The target is an excisionase-family DNA binding domain-containing protein from Actinomycetes.

Target sequence: MTNPRHRTDNEQLLTPSEVATLFRVDPKTVTRWAKAGKLTSIRTLGGHRRYRESEVRSLLEGNTNHTLG

Starting minibinder: SIEDEIAGKSDEEIALSLKEQFDYFVRKGSYRALELIADTAKQILKRRPKVLEEARKRYDSPAFIAFLERAAREAQ

This is the structural model for those sequences.
Amino acid sequence: MTNPRHRTDNEQLLTPSEVATLFRVDPKTVTRWAKAGKLTSIRTLGGHRRYRESEVRSLLEGNTNHTLG
Amino acid sequence: SIEDEIAGKSDEEIALSLKEQFDYFVRKGSYRALELIADTAKQILKRRPKVLEEARKRYDSPAFIAFLERAAREAQ
């Protein structure tokens, strides 16, 4: 059932620091965004936050709806 | 906290950081990322309103200034 989609393959998880690097912000900013519901965070057994790479990349790639004003 | 995020940074450093993020995501067309940056700008401007004044002095970018001015209005 789950063989071709190993739990980590398509849902590689990023740390707050890794996400912060992609957005060019402080890791604390990423955590604040998660607490505000702007990113889905996943907690490890140790309580540390992780983020789905697919969601993060979707935010980074976005789409353009406007001509620059 | 937003205080921890801005601790030890001057208003000039913060304005530059927001400018770089704004330009980067405008160029990529990352509309959703810009909404996240706008929220951060709002939180920053609530505490450090002089960041907007520094941006006005430093950058001839009407789009960026309008972006910050909107965030400042929402910070009220």

All structures and outcomes here are computed predictions, not measurements, and real binding may differ.

## Mutant 1: Tyr24

Is histidine in place of the binder's Tyr24 a favourable change?

Result: Neutral, by prediction. Either ring rests against target Arg24, and a backbone hydrogen bond between binder Gly29 and target Asn63 disappears at no apparent cost. The starting design remains the reference, the design to beat.

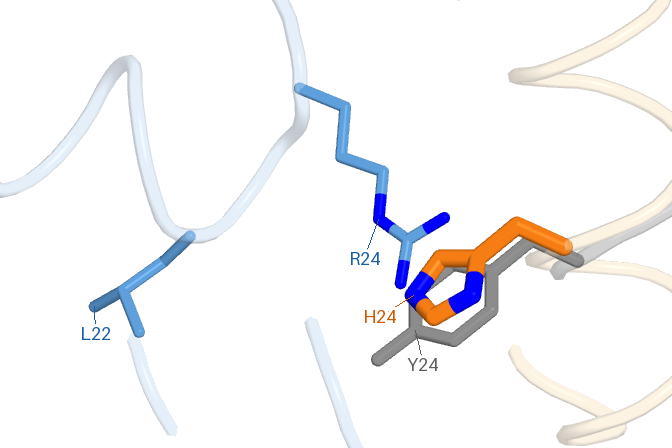
Histidine (orange) in place of Tyr24 (gray), with target Leu22 and Arg24 (blue). The close-ups each come from a single predicted structure, whose polar contacts are dashed; a bond that most other predictions lack is treated as absent in the text.

## Mutant 2: Thr40

Does tyrosine in place of the binder's Thr40 enhance binding?

Result: No, predicted binding falls sharply. Threonine hydrogen-bonds to target Arg32 and Trp33, whereas the mutant cannot be placed reliably on the target. Tyrosine is probably too large to put its hydroxyl in the same spot.

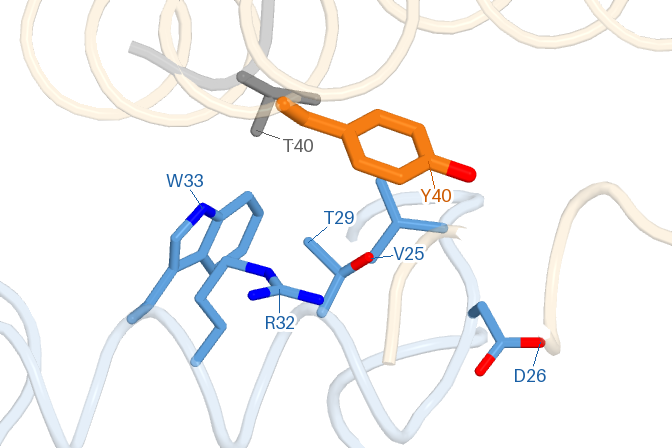
Tyrosine in place of Thr40, with target Thr29, Arg32 and Trp33.

## Mutant 3: Lys28

Does leucine in place of its Lys28 make the binder stick better?

Result: Yes, modelled binding improves, and this becomes the reference. Both side chains only graze target Leu60. Elsewhere, binder Tyr24 and Ser30 gain hydrogen bonds to the backbones of target Leu22 and Leu59 respectively, while binder Gly29 loses its bond to target Asn63. The benefit may therefore be indirect.

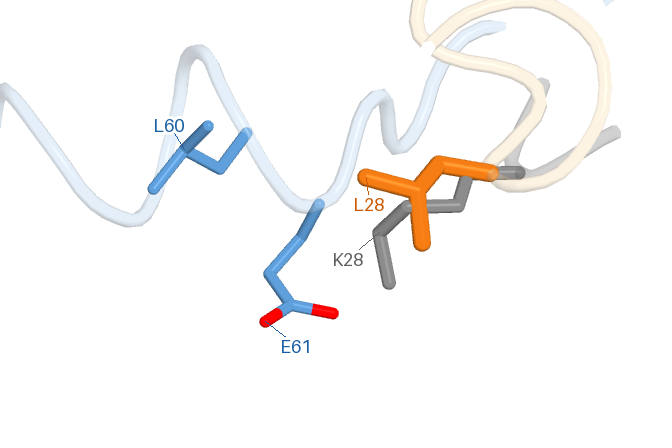
Leucine in place of Lys28, with target Leu60 and Glu61.

## Mutant 4: Val26

Will phenylalanine in place of the binder's Val26 weaken binding?

Result: Yes, it is predicted to. Neither residue keeps steady contact with the target, but binder Tyr24 loses its bond to target Leu22. The bulky ring may nudge the binder's second helix.

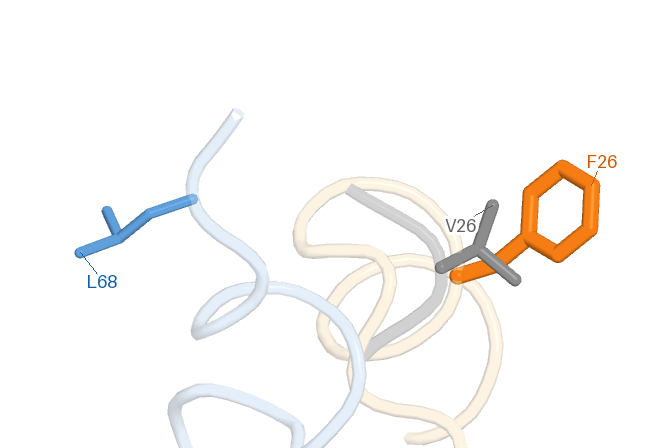
Phenylalanine in place of Val26, with target Leu68.

## Mutant 5: Ile2 and Glu5

Are aspartates in place of the binder's Ile2 and Glu5 favourable?

Result: No, the prediction is strongly unfavourable. Position 2 loses a faint contact with target Arg32. Asp5 keeps glutamate's hydrogen bond to target Thr29 and salt bridge to target Arg32, but binder Asp39 and Thr40 lose their links to that arginine. The shorter acid may disturb this network, though neither change is tested alone.

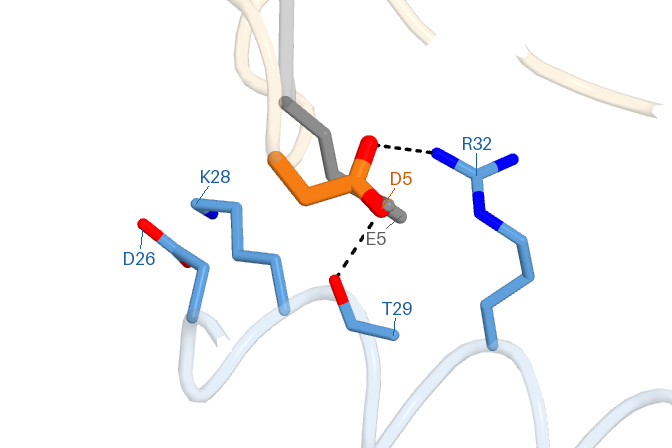
Aspartate in place of Glu5, with target Asp26, Lys28, Thr29 and Arg32.

## Mutant 6: Tyr24 and Tyr31

Do phenylalanine in place of the binder's Tyr24 and glutamate in place of its Tyr31 enhance binding?

Result: No, computed binding is much weaker. Phe24 still lies against target Arg24 but lacks a hydroxyl to bond with target Leu22. Position 31 has no stable target contact either way. Binder Arg32 and Asp39 gain contacts with target Lys38, evidently without compensating. Either change could be responsible.

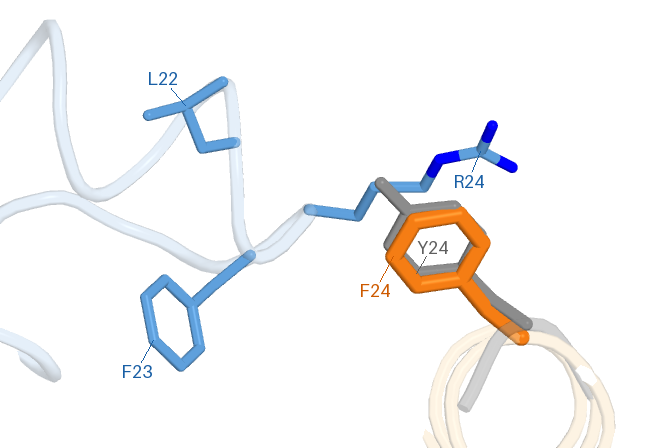
Phenylalanine in place of Tyr24, with target Leu22, Phe23 and Arg24.

## Mutant 7: Tyr24

With Leu28 present, does histidine in place of Tyr24 help the binder stick?

Result: No, predicted binding is far worse. Histidine keeps the contact with target Arg24 but loses the bond to target Leu22. The starting design had no such bond to lose, which may explain why the same change is harmless there.

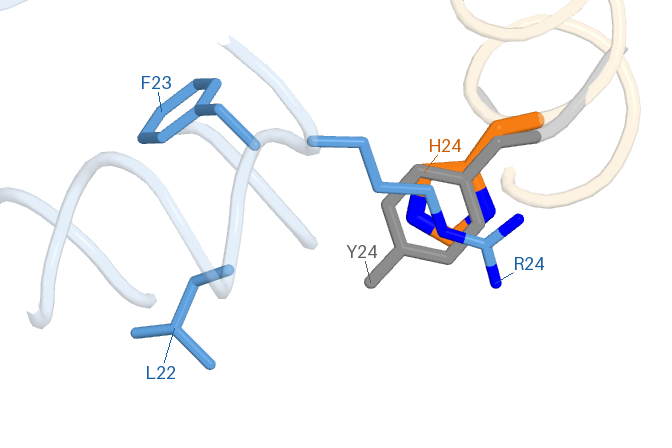
Histidine in place of Tyr24, with target Leu22, Phe23 and Arg24.

## Mutant 8: Leu36

Will arginine in place of the binder's Leu36 weaken binding?

Result: Yes, by a large predicted margin. Leucine, on the third helix, nestles against target Trp33 and Lys38, while the mutant has no dependable bound arrangement. A positive charge probably suits neither this greasy contact nor the nearby lysine.

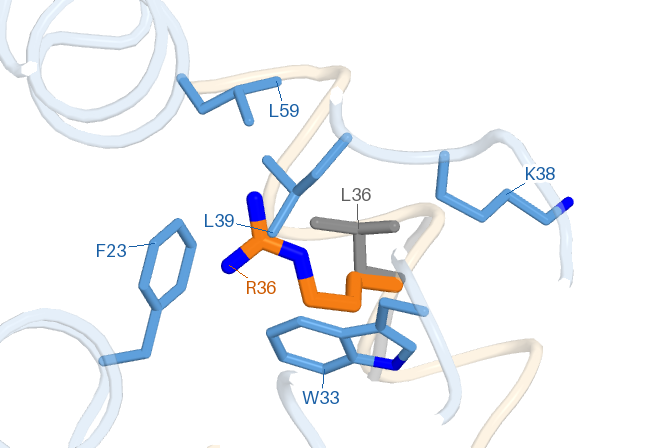
Arginine in place of Leu36, overlaid on the reference's pose, with target Phe23, Trp33 and Lys38.

## Mutant 9: Val26

Is threonine in place of the binder's Val26 favourable?

Result: Neutral in the model, so valine stays. Neither consistently touches the target. Threonine is about valine's size, which may be why it is tolerated where phenylalanine is not.

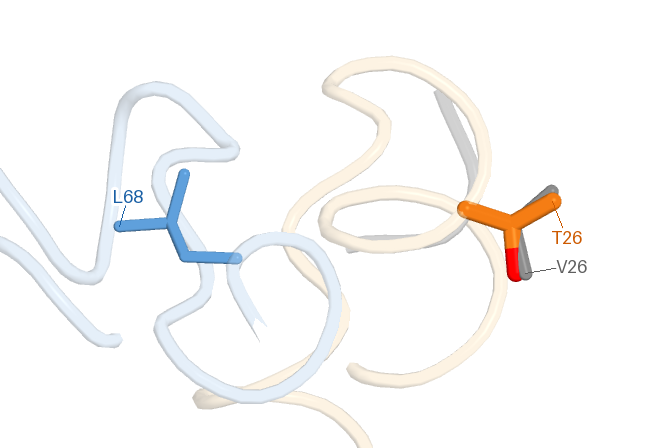
Threonine in place of Val26, with target Leu68.

## Mutant 10: Ser30

Does alanine in place of the binder's Ser30 enhance binding?

Result: Yes, predicted binding improves, making this the reference. This loop residue still sits against target Leu60 but gives up its hydrogen bond to the backbone of target Leu59. A small nonpolar side chain may suit these leucines better than a hydroxyl does.

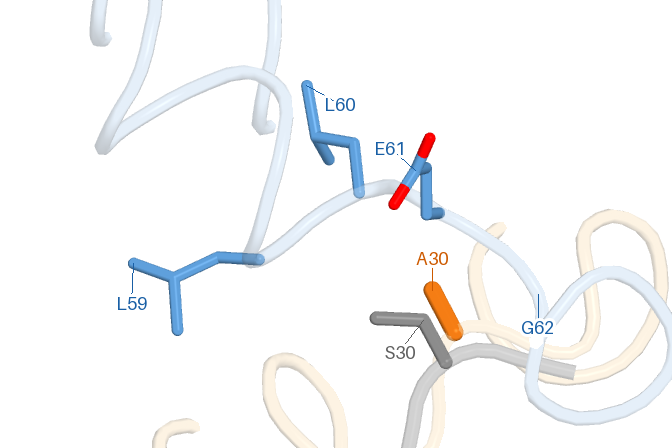
Alanine in place of Ser30, with target Leu59 and Leu60.

## Mutant 11: Tyr24

With Ala30 added, does histidine in place of Tyr24 make the binder stick better?

Result: No, expected binding is worse. Tyrosine here touches target Phe23 and Arg24 and bonds to target Leu22. Histidine keeps only Arg24, adding a hydrogen bond to it that may soften the loss.

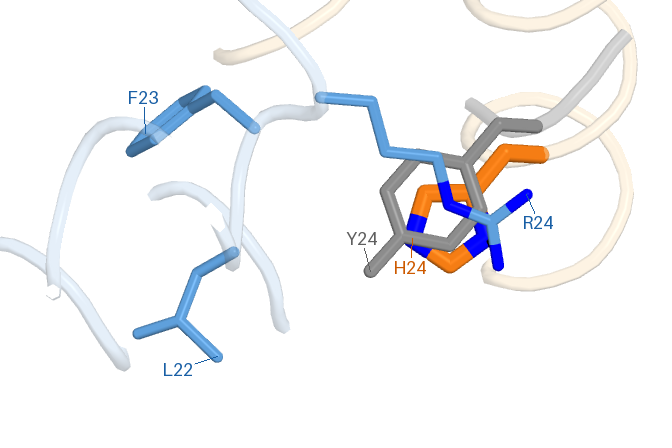
Histidine in place of Tyr24, with target Leu22, Phe23 and Arg24.

## Mutant 12: Gln21 and Asp39

Will aspartate in place of the binder's Gln21, with glutamate in place of its Asp39, weaken binding?

Result: Yes, severely, according to the prediction. In the reference, Gln21 leans on target Val25 and Asp39 forms a salt bridge with target Arg32. The mutant yields no convincing complex, and the two changes' effects cannot be separated.

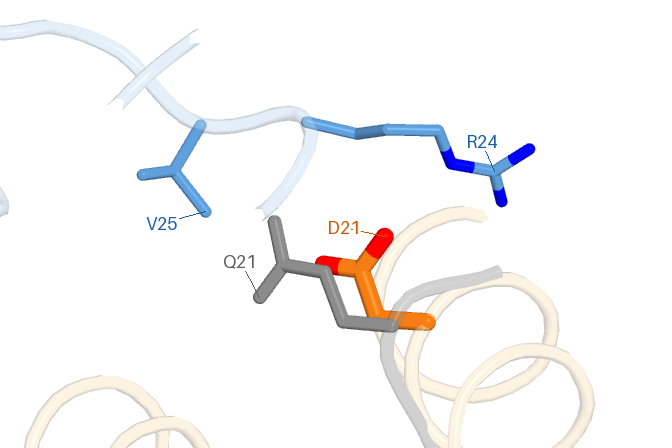
Aspartate in place of Gln21, with target Arg24 and Val25.

## Mutant 13: Arg32

Is lysine in place of the binder's own Arg32 favourable?

Result: It is predicted to be neutral, so arginine stays. Lysine still lies along target Leu59 but drops the hydrogen bond to target Ser58, suggesting that bond is dispensable.

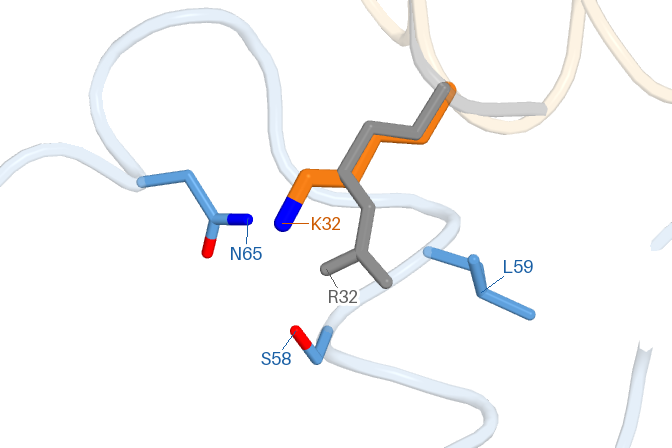
Lysine in place of binder Arg32, with target Ser58, Leu59 and Asn65.

## Mutant 14: Arg32

Does valine in place of the binder's Arg32 enhance binding?

Result: No, it reduces modelled binding. Like lysine, valine touches target Leu59 and misses target Ser58, so those contacts don't explain the difference. Length, positive charge or valine's poorer fit in helices could matter.

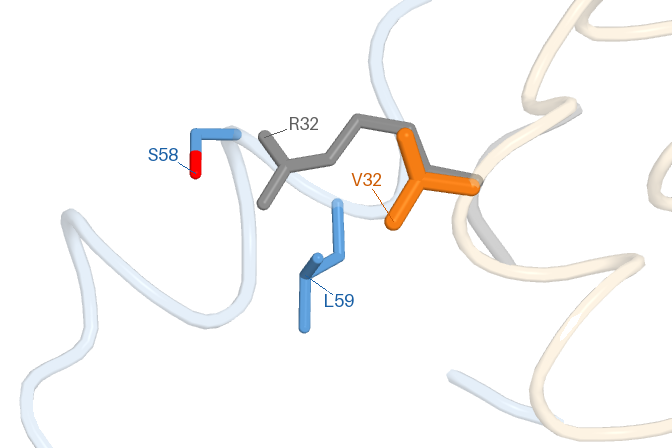
Valine in place of binder Arg32, with target Ser58 and Leu59.

## Mutant 15: Phe25 and Tyr31

Does the binder stick better with leucine in place of its Phe25 and isoleucine in place of its Tyr31?

Result: Yes, computed binding improves, and both changes join the reference. Phe25 pressed against target Phe23 and Leu60, while Leu25 merely brushes Leu60. Position 31's contact with target Asn63 also fades. These lighter contacts don't explain the gain, and neither change can be credited alone.

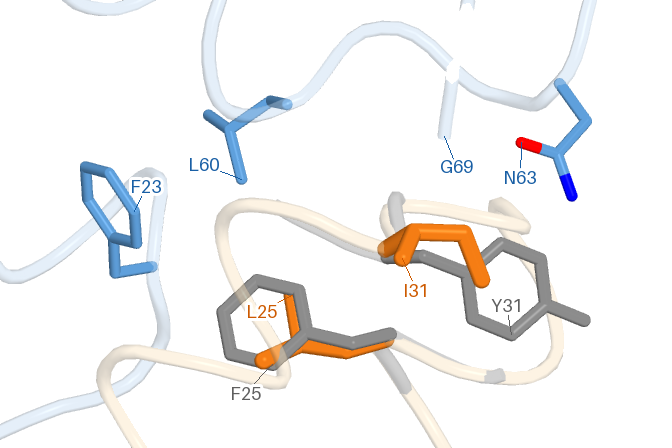
Leucine and isoleucine in place of Phe25 and Tyr31, with target Phe23, Leu60 and Asn63.

## Mutant 16: Lys9

Will arginine in place of the binder's Lys9 weaken binding?

Result: No, predicted binding is about equal, and lysine stays. This loop position loses a glancing contact with target Asp26, while binder Leu36 gains one with target Phe23.

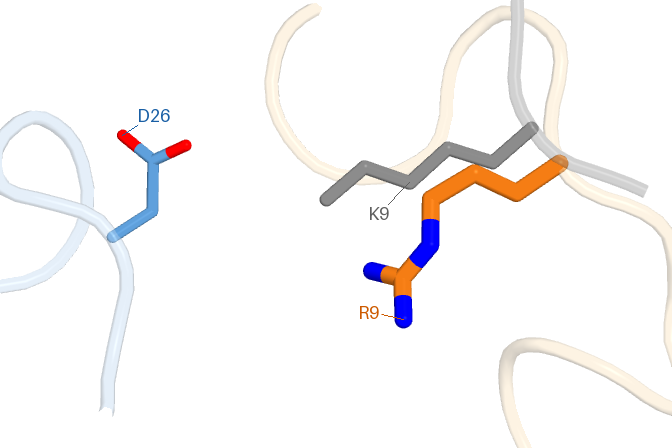
Arginine in place of Lys9, with target Asp26.

## Mutant 17: Glu5

Is tyrosine in place of the binder's Glu5 favourable?

Result: No, it is predicted to be highly unfavourable. From the first helix, glutamate touches target Lys28, hydrogen-bonds to target Thr29 and pairs with target Arg32. The mutant finds no reliable placement, plausibly because a bulky, neutral ring cannot supply that salt bridge.

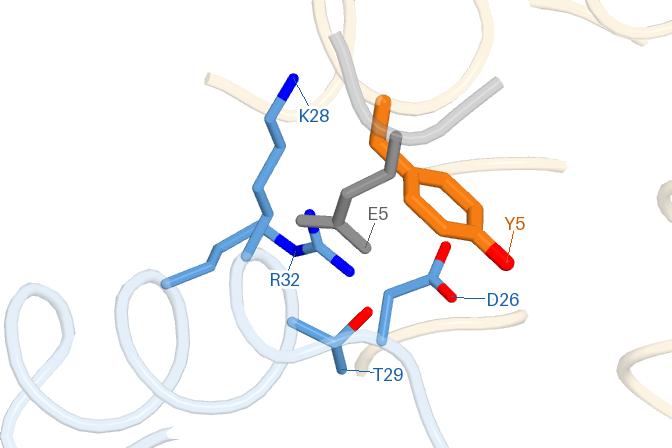
Tyrosine in place of Glu5, with target Lys28, Thr29 and Arg32.

## What this target wants

The best design is mutant 15, predicted to bind far better than the start. It carries Leu25, Leu28, Ala30 and Ile31.

Final sequence: SIEDEIAGKSDEEIALSLKEQFDYLVRLGAIRALELIADTAKQILKRRPKVLEEARKRYDSPAFIAFLERAAREAQ

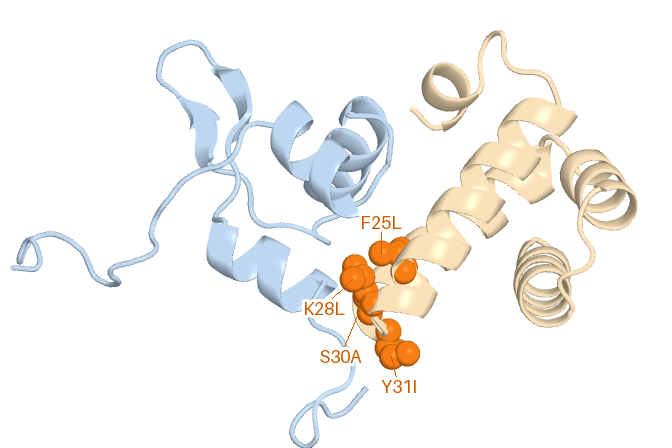
The final complex, with the target pale blue, the binder pale orange and side chains that differ from the start as orange spheres.

The predictions favour a polar network around target Arg32, made by binder Glu5, Asp39 and the small hydroxyl-bearing Thr40. Beside it, they favour nonpolar side chains: binder Leu36 and Ile37 on target Trp33, Ala33 on target Phe23 and Ala30 on target Leu60.

Binder Gln21 and Tyr24 hydrogen-bond to the target's backbone, and tyrosine is preferred once it reaches target Leu22. Binder position 32 does best with a long, positive side chain. At the edge, the predictions favour binder Leu28 and the Leu25 and Ile31 pair, despite their scant contact.

In the binder, they argue against tyrosine at 5 or 40, arginine at 36, phenylalanine at 26, valine at 32 and histidine at 24. They also disfavour three pairs: Asp2 with Asp5, Phe24 with Glu31, and Asp21 with Glu39.